Engineer: How does a binder grip a surface where nonpolar side chains lie among acids and bases that are costly to bury? That is the problem at this site on TsaE, a tRNA threonylcarbamoyladenosine biosynthesis protein from Gammaproteobacteria.

The target is: MKRFISDADAMERLGADIARAWRDGGILYLRGELGAGKTTLARGVIRAFGITEPIKSPTYTLIESYTALGVLSGKSLPPLRIYHIDLYRLQDPEELEYIGIRDYFDEKALFLIEWPERGNGGIPTADLAISITVLAAGRLVTLDNSAF

The starting 68-residue minibinder is: MSKEEKVRKLRRIRRAIRLMLIRLIIEFDFFTGGGPDEEDEKAFEKIVDAFQALIKAVEEEEEEVERR

Backbone model:
Amino acid sequence: MKRFISDADAMERLGADIARAWRDGGILYLRGELGAGKTTLARGVIRAFGITEPIKSPTYTLIESYTALGVLSGKSLPPLRIYHIDLYRLQDPEELEYIGIRDYFDEKALFLIEWPERGNGGIPTADLAISITVLAAGRLVTLDNSAF
Amino acid sequence: MSKEEKVRKLRRIRRAIRLMLIRLIIEFDFFTGGGPDEEDEKAFEKIVDAFQALIKAVEEEEEEVERR
Repeated sequence: MKRFISDADAMERLGADIARAWRDGGILYLRGELGAGKTTLARGVIRAFGITEPIKSPTYTLIESYTALGVLSGKSLPPLRIYHIDLYRLQDPEELEYIGIRDYFDEKALFLIEWPERGNGGIPTADLAISITVLAAGRLVTLDNSAF
Repeated sequence: MSKEEKVRKLRRIRRAIRLMLIRLIIEFDFFTGGGPDEEDEKAFEKIVDAFQALIKAVEEEEEEVERR
């Protein structure tokens, strides 16, 4: 499935649609070149769960976590942990083991993983792959259920 | 059919259902222009709930097969 996205607000709105479909958790890969809009999409997902605190990019921290308590699209939901992970700075997939990040994957939570190709062999298979291609007038977002 | 093959097929079914759900949500948001009335939103939420129940049923079968 492919969709043209004209601006950052539309990208965040797509994130909210994804959150509604994955409101019970899962593993989502976010692919695209630097500046393609991966973090903008992730912010849309996180905000849809009612997170009002500042959403910090995990590029330097590797992982940021949130706990969704409350309502999505007018529906009350059970608590959900959301992990936003950015593997851009990962030097070696074995670092995932040392940092202990693999323990998080045993939890039933929503995982938003930027630069998943850098974590080959150290991260679980995605439930959804989201690829953002930069175009002159916006972005082309591809939603794919392949296991990679 | 092996246990591993059965689990793999169930996972493919669950992922296919998720992809259909995402498509429906995106089409609903686009069709309403991002501002559906309360009645339309309640009606669509029933459809979302039905998909979530189907996804959960497939997940439960995956777990049952894995325990065997």

Analyst: All structures and binding outcomes here are computed estimates, and none has been measured. Two binder helices face the site. Residues belong to the binder unless I call them the target's.

Engineer: Does L19N+I25N make the binder stick better?

Analyst: No, predicted binding is far worse. On helix 1, L19 grazes target L143 and N145, while I25 rests against target D17, R20 and A21. The mutant has no reliable placement, perhaps because polar amides replace nonpolar surface.

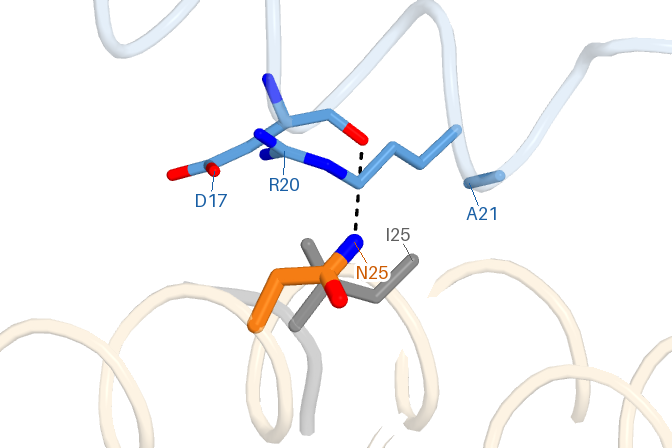
I25N beside target D17, R20 and A21, with the old side chain gray, the new one orange and target residues blue. Here and below, any dashes link polar atoms that lie close in one sampled model; the discussion ignores those that don't recur across predictions.

Engineer: Would F44V+E45V be worth keeping?

Analyst: No, modelled binding declines. On helix 2, F44 lies against target R20, and E45 forms salt bridges with target R20 and R23. The short, neutral valines hardly reach the target, which probably explains the loss.

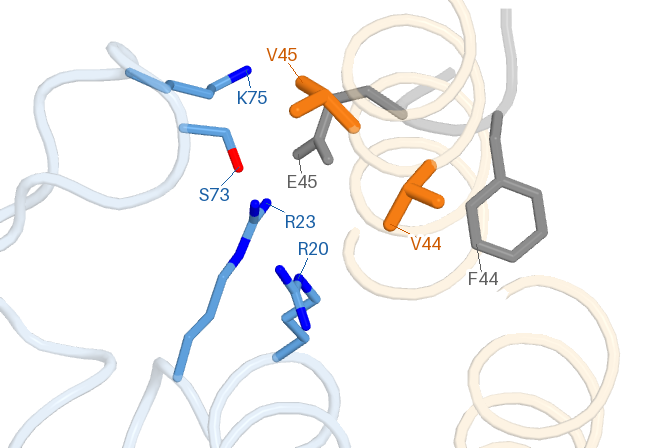
F44V+E45V near target R20, R23, S73 and K75.

Engineer: If we make R18L+L19F, do we lose affinity?

Analyst: No, we gain predicted affinity, making this the running best. L18 still contacts target W22, although arginine's salt bridge to target D24 and hydrogen bond to the target A21 backbone disappear. F19 spreads across target L128, L143, D144 and N145, where leucine made little contact. Broader nonpolar packing may outweigh the lost bonds, but neither mutation is isolated.

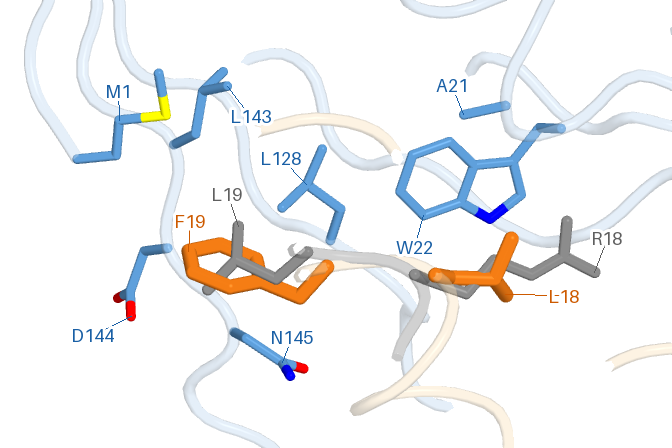
R18L+L19F with target W22, L128, L143, D144 and N145.

Engineer: Is R23K+I25K harmful or helpful to that complex?

Analyst: Very harmful, by prediction. Helix 1's R23 contacts target M1, and I25 covers target A21 and its neighbors. No dependable pose emerges with the lysines; burying a charge at 25 is one possible cause.

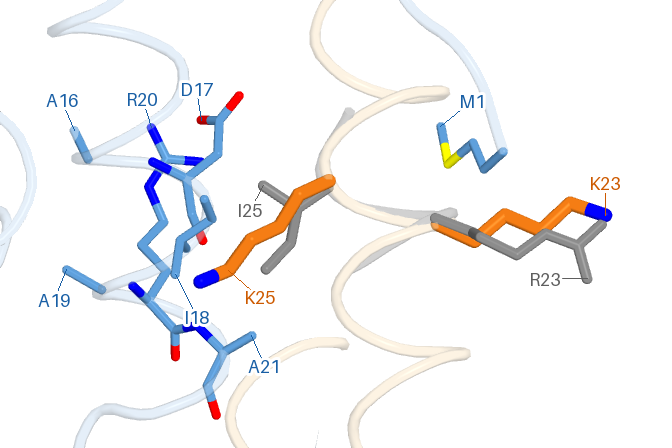
R23K+I25K laid onto the earlier design's pose, near target M1, D17, R20 and A21.

Engineer: Does E45K+Q52M tighten binding?

Analyst: No, computed binding is much weaker, and the pose is uncertain. In the running best, E45 only brushes target R20, R23 and K75, but lysine could be repelled there. Methionine also cannot reproduce the hydrogen bonds from helix 2's Q52 to the target backbone at R20 and A21.

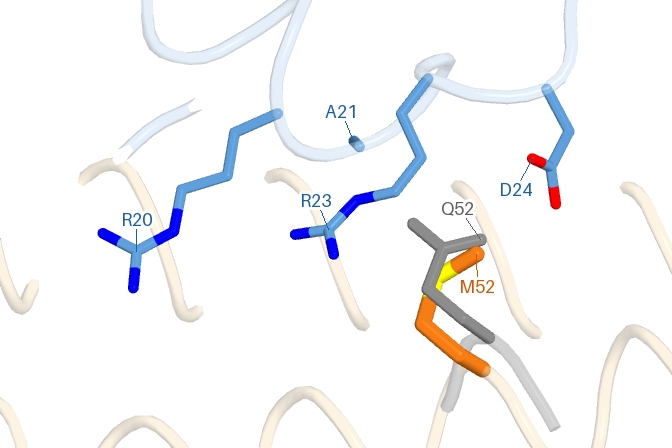
Q52M beside target R20, A21, R23 and D24.

Engineer: Is I25N+Q52Y worth adopting?

Analyst: No, expected binding drops steeply. I25's packing and Q52's hydrogen bonds converge on target R20 and A21. Changing both may undo that grip, though the mutant cannot be placed confidently.

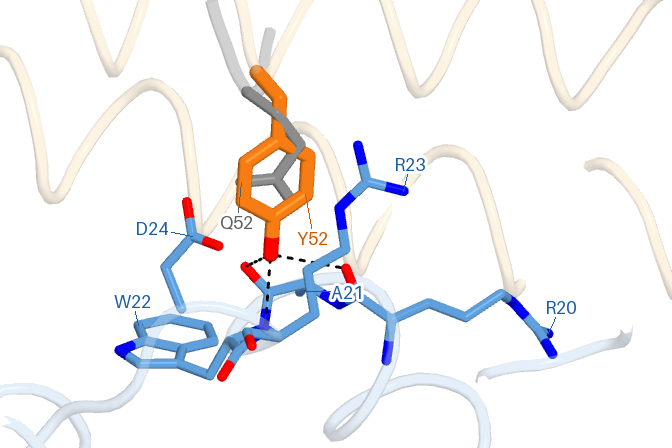
Q52Y beside target R20, A21, W22 and R23.

Engineer: Does L18F+L21Q cost affinity?

Analyst: Yes, predicted affinity falls sharply, leaving no trustworthy pose. These helix 1 leucines touch target W22 and A21, respectively. Phenylalanine may crowd the first spot, and glutamine may be too polar for the second.

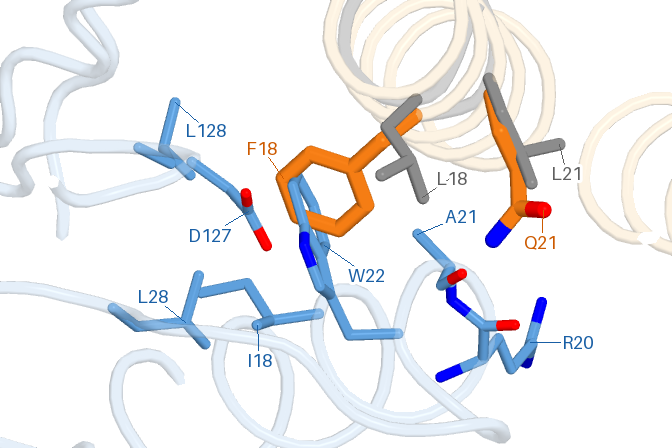
L18F+L21Q overlaid on the earlier design's pose, with target I18, A21 and W22.

Engineer: Does R14N+E45V help or hurt?

Analyst: It hurts modelled binding badly. Helix 1's R14 pairs with target D127 and hydrogen-bonds to the target G25 backbone, while E45 sits near target R20, R23 and K75. Losing both complementary charges may matter, but the new contacts are unresolved.

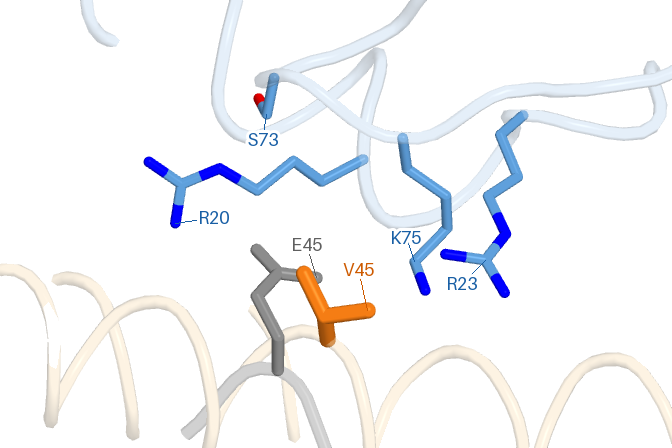
E45V overlaid on the earlier design's pose, near target R20, R23, S73 and K75.

Engineer: Does A16M+F19T+I26V give a firmer hold?

Analyst: No, the predicted hold is far weaker. Along helix 1, A16 grazes target N145, F19 covers the patch around target L143, and I26 meets target M1, R3 and L14. Shrinking the latter two plausibly removes packing, though there is no reliable pose to check.

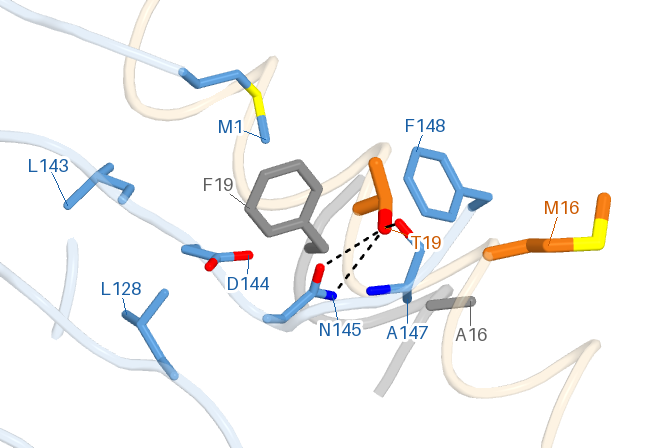
A16M and F19T with target L128, L143, D144 and N145.

Engineer: Would R15N+A16D be worth retaining?

Analyst: Yes, computed binding improves, and it becomes the running best. R15 simply lies against target D127; N15 hydrogen-bonds to it and, through its backbone, to target N145. D16 also hydrogen-bonds to target N145, which alanine's side chain cannot do. Nearby, R11 gains a salt bridge to target D127, and R12 a bond to the target F148 backbone. The benefit may come from this whole network.

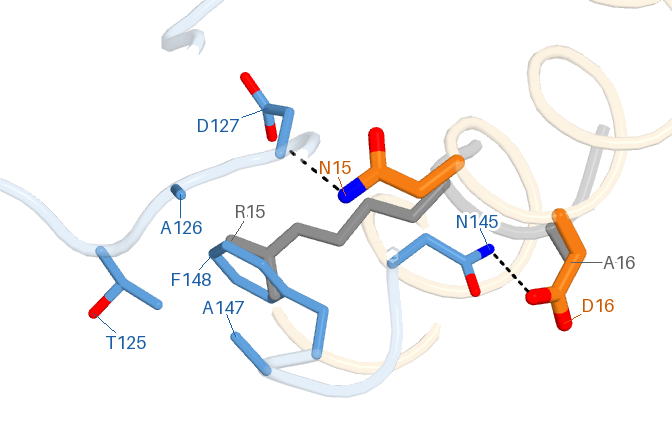
R15N+A16D near target D127, N145 and F148.

Engineer: Do we lose affinity with I26L+Q52F?

Analyst: Yes, expected affinity falls. L26 still touches target L14 and D17 and adds a backbone hydrogen bond to target R3, but leaves target M1. F52 lies against target A21 and R23 without glutamine's bonds to the target backbone, possibly a poor exchange.

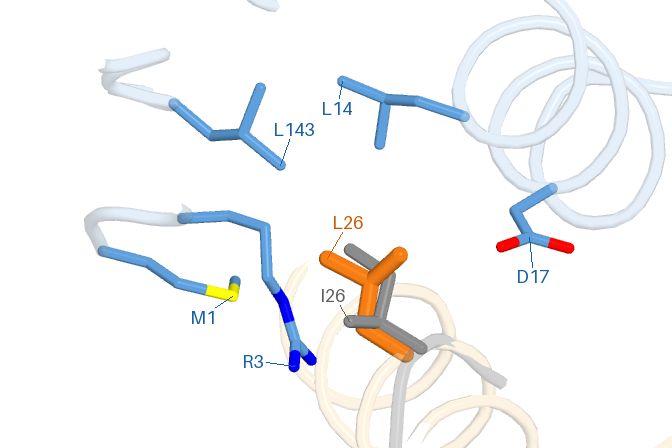
I26L among target M1, R3, L14 and D17.

Engineer: Is I25K+V48W helpful or harmful?

Analyst: Severely harmful in the prediction. K25 pairs with target D17 but gives up isoleucine's packing against target R20 and A21. Helix 2's W48 now covers those two, where valine made little contact, while L21 and I26 lose contacts. The new salt bridge and ring apparently cannot replace helix 1's close fit.

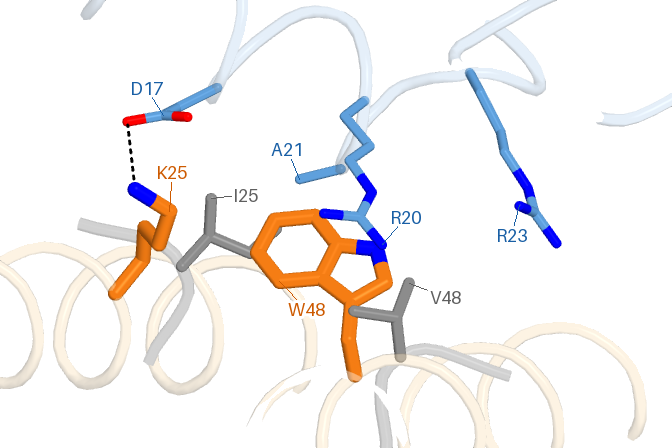
I25K+V48W with target D17, R20, A21 and R23.

Engineer: Does E41G+F44Y+E45R make it stick better?

Analyst: No, modelled binding is far worse. All three original helix 2 residues engage target R20, the glutamates through salt bridges, and E45 also pairs with target R23. No replacement keeps a steady contact. Arginine probably faces repulsion, and glycine may loosen the helix.

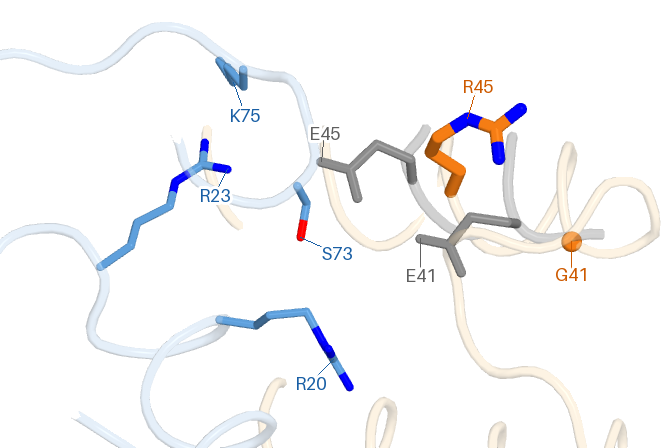
E41G and E45R near target R20, R23, S73 and K75.

Engineer: Should we keep E27I+E59L?

Analyst: No, predicted binding declines. Helix 1's E27 pairs with target R3, and helix 2's E59 with target K108; the replacements only skim those partners. Losing the salt bridges seems to outweigh any relief of repulsion between E59 and target D24.

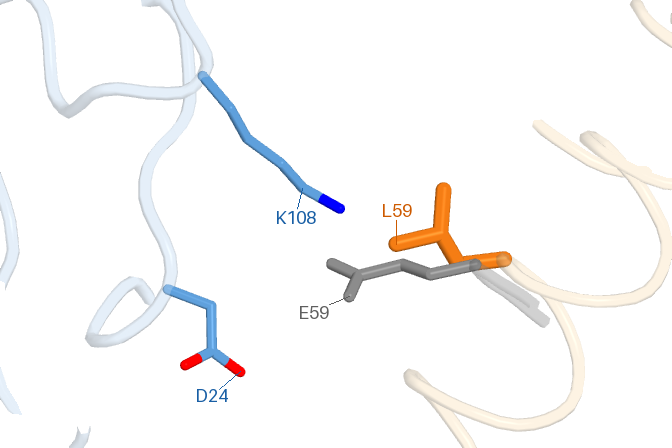
E59L beside target D24 and K108.

Engineer: Would N15R+F30E+K56R sacrifice affinity?

Analyst: No, computed affinity rises, giving a new running best. On helix 1, E30 forms a salt bridge with target R3, which F30 scarcely reached. On helix 2, R56 pairs with target D24, whereas K56 had no steady partner. The restored R15 rests against target D127 and F148, dropping asparagine's hydrogen bond to the former but keeping the backbone bond to target N145. The added charge pairs may offset contacts lost by R11 and R12.

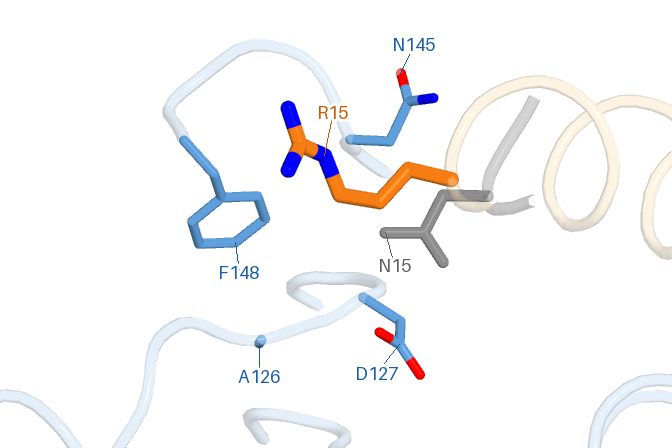
N15R with target A126, D127, N145 and F148.

Engineer: Does I26Y+E30W harm or help the complex?

Analyst: It harms predicted binding. Y26 retains isoleucine's contacts with target R3 and L14 but loses target D17. W30 finds no lasting partner. E27 takes over from E30 in pairing with target R3, apparently without compensating fully.

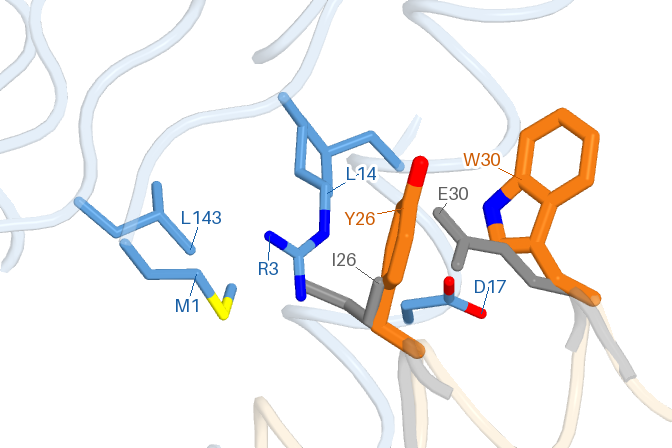
I26Y+E30W near target R3, L14 and D17.

Engineer: Does R15F+F19L strengthen binding?

Analyst: No, modelled binding weakens. Position 15 shifts from target D127 and F148 toward target L128, D144 and N145, while L19 retains only target L143. D16 also loses its hydrogen bond to target N145. A ring at 15 seems an inadequate substitute for one at 19.

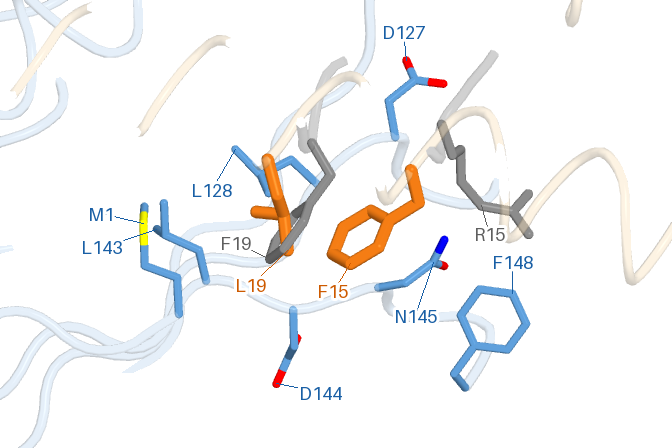
R15F+F19L with target D127, L128, L143, N145 and F148.

Engineer: Which design comes out best overall?

Analyst: The one carrying A16D+R18L+L19F+F30E+K56R, with position 15 back to arginine. It is predicted to bind far better than the start, with a confidently modelled interface.

Its sequence is: MSKEEKVRKLRRIRRDILFMLIRLIIEFDEFTGGGPDEEDEKAFEKIVDAFQALIRAVEEEEEEVERR

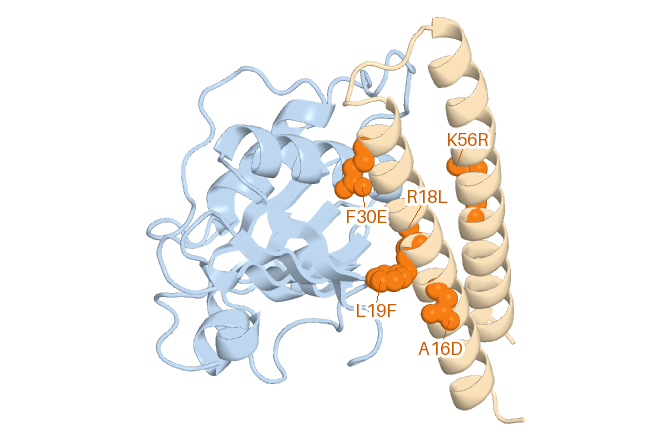
The final complex, with the target pale blue, the binder pale orange and side chains that differ from the start as orange spheres.

Engineer: What does this target want from a binder?

Analyst: The predictions favor a nonpolar core on helix 1: aliphatic L18, L21, I22, I25 and I26 against the target helix spanning L14 to W22, and aromatic F19 over target L128 and L143. Around it, they favor hydrogen bonds from D16 to target N145 and from Q52 to the target backbone.

They also favor complementary charges: acids at 41, 45 and 49 facing target R20, R23 and K75, at 30 facing target R3, and at 59 facing target K108, with arginines at 14 and 56 for target D127 and D24.

Because mutations come in groups, these individual preferences are inferences. The predictions argue against polar residues at 21 or 25, smaller ones at 19, valine or a positive charge at 45, and replacing I26 or Q52.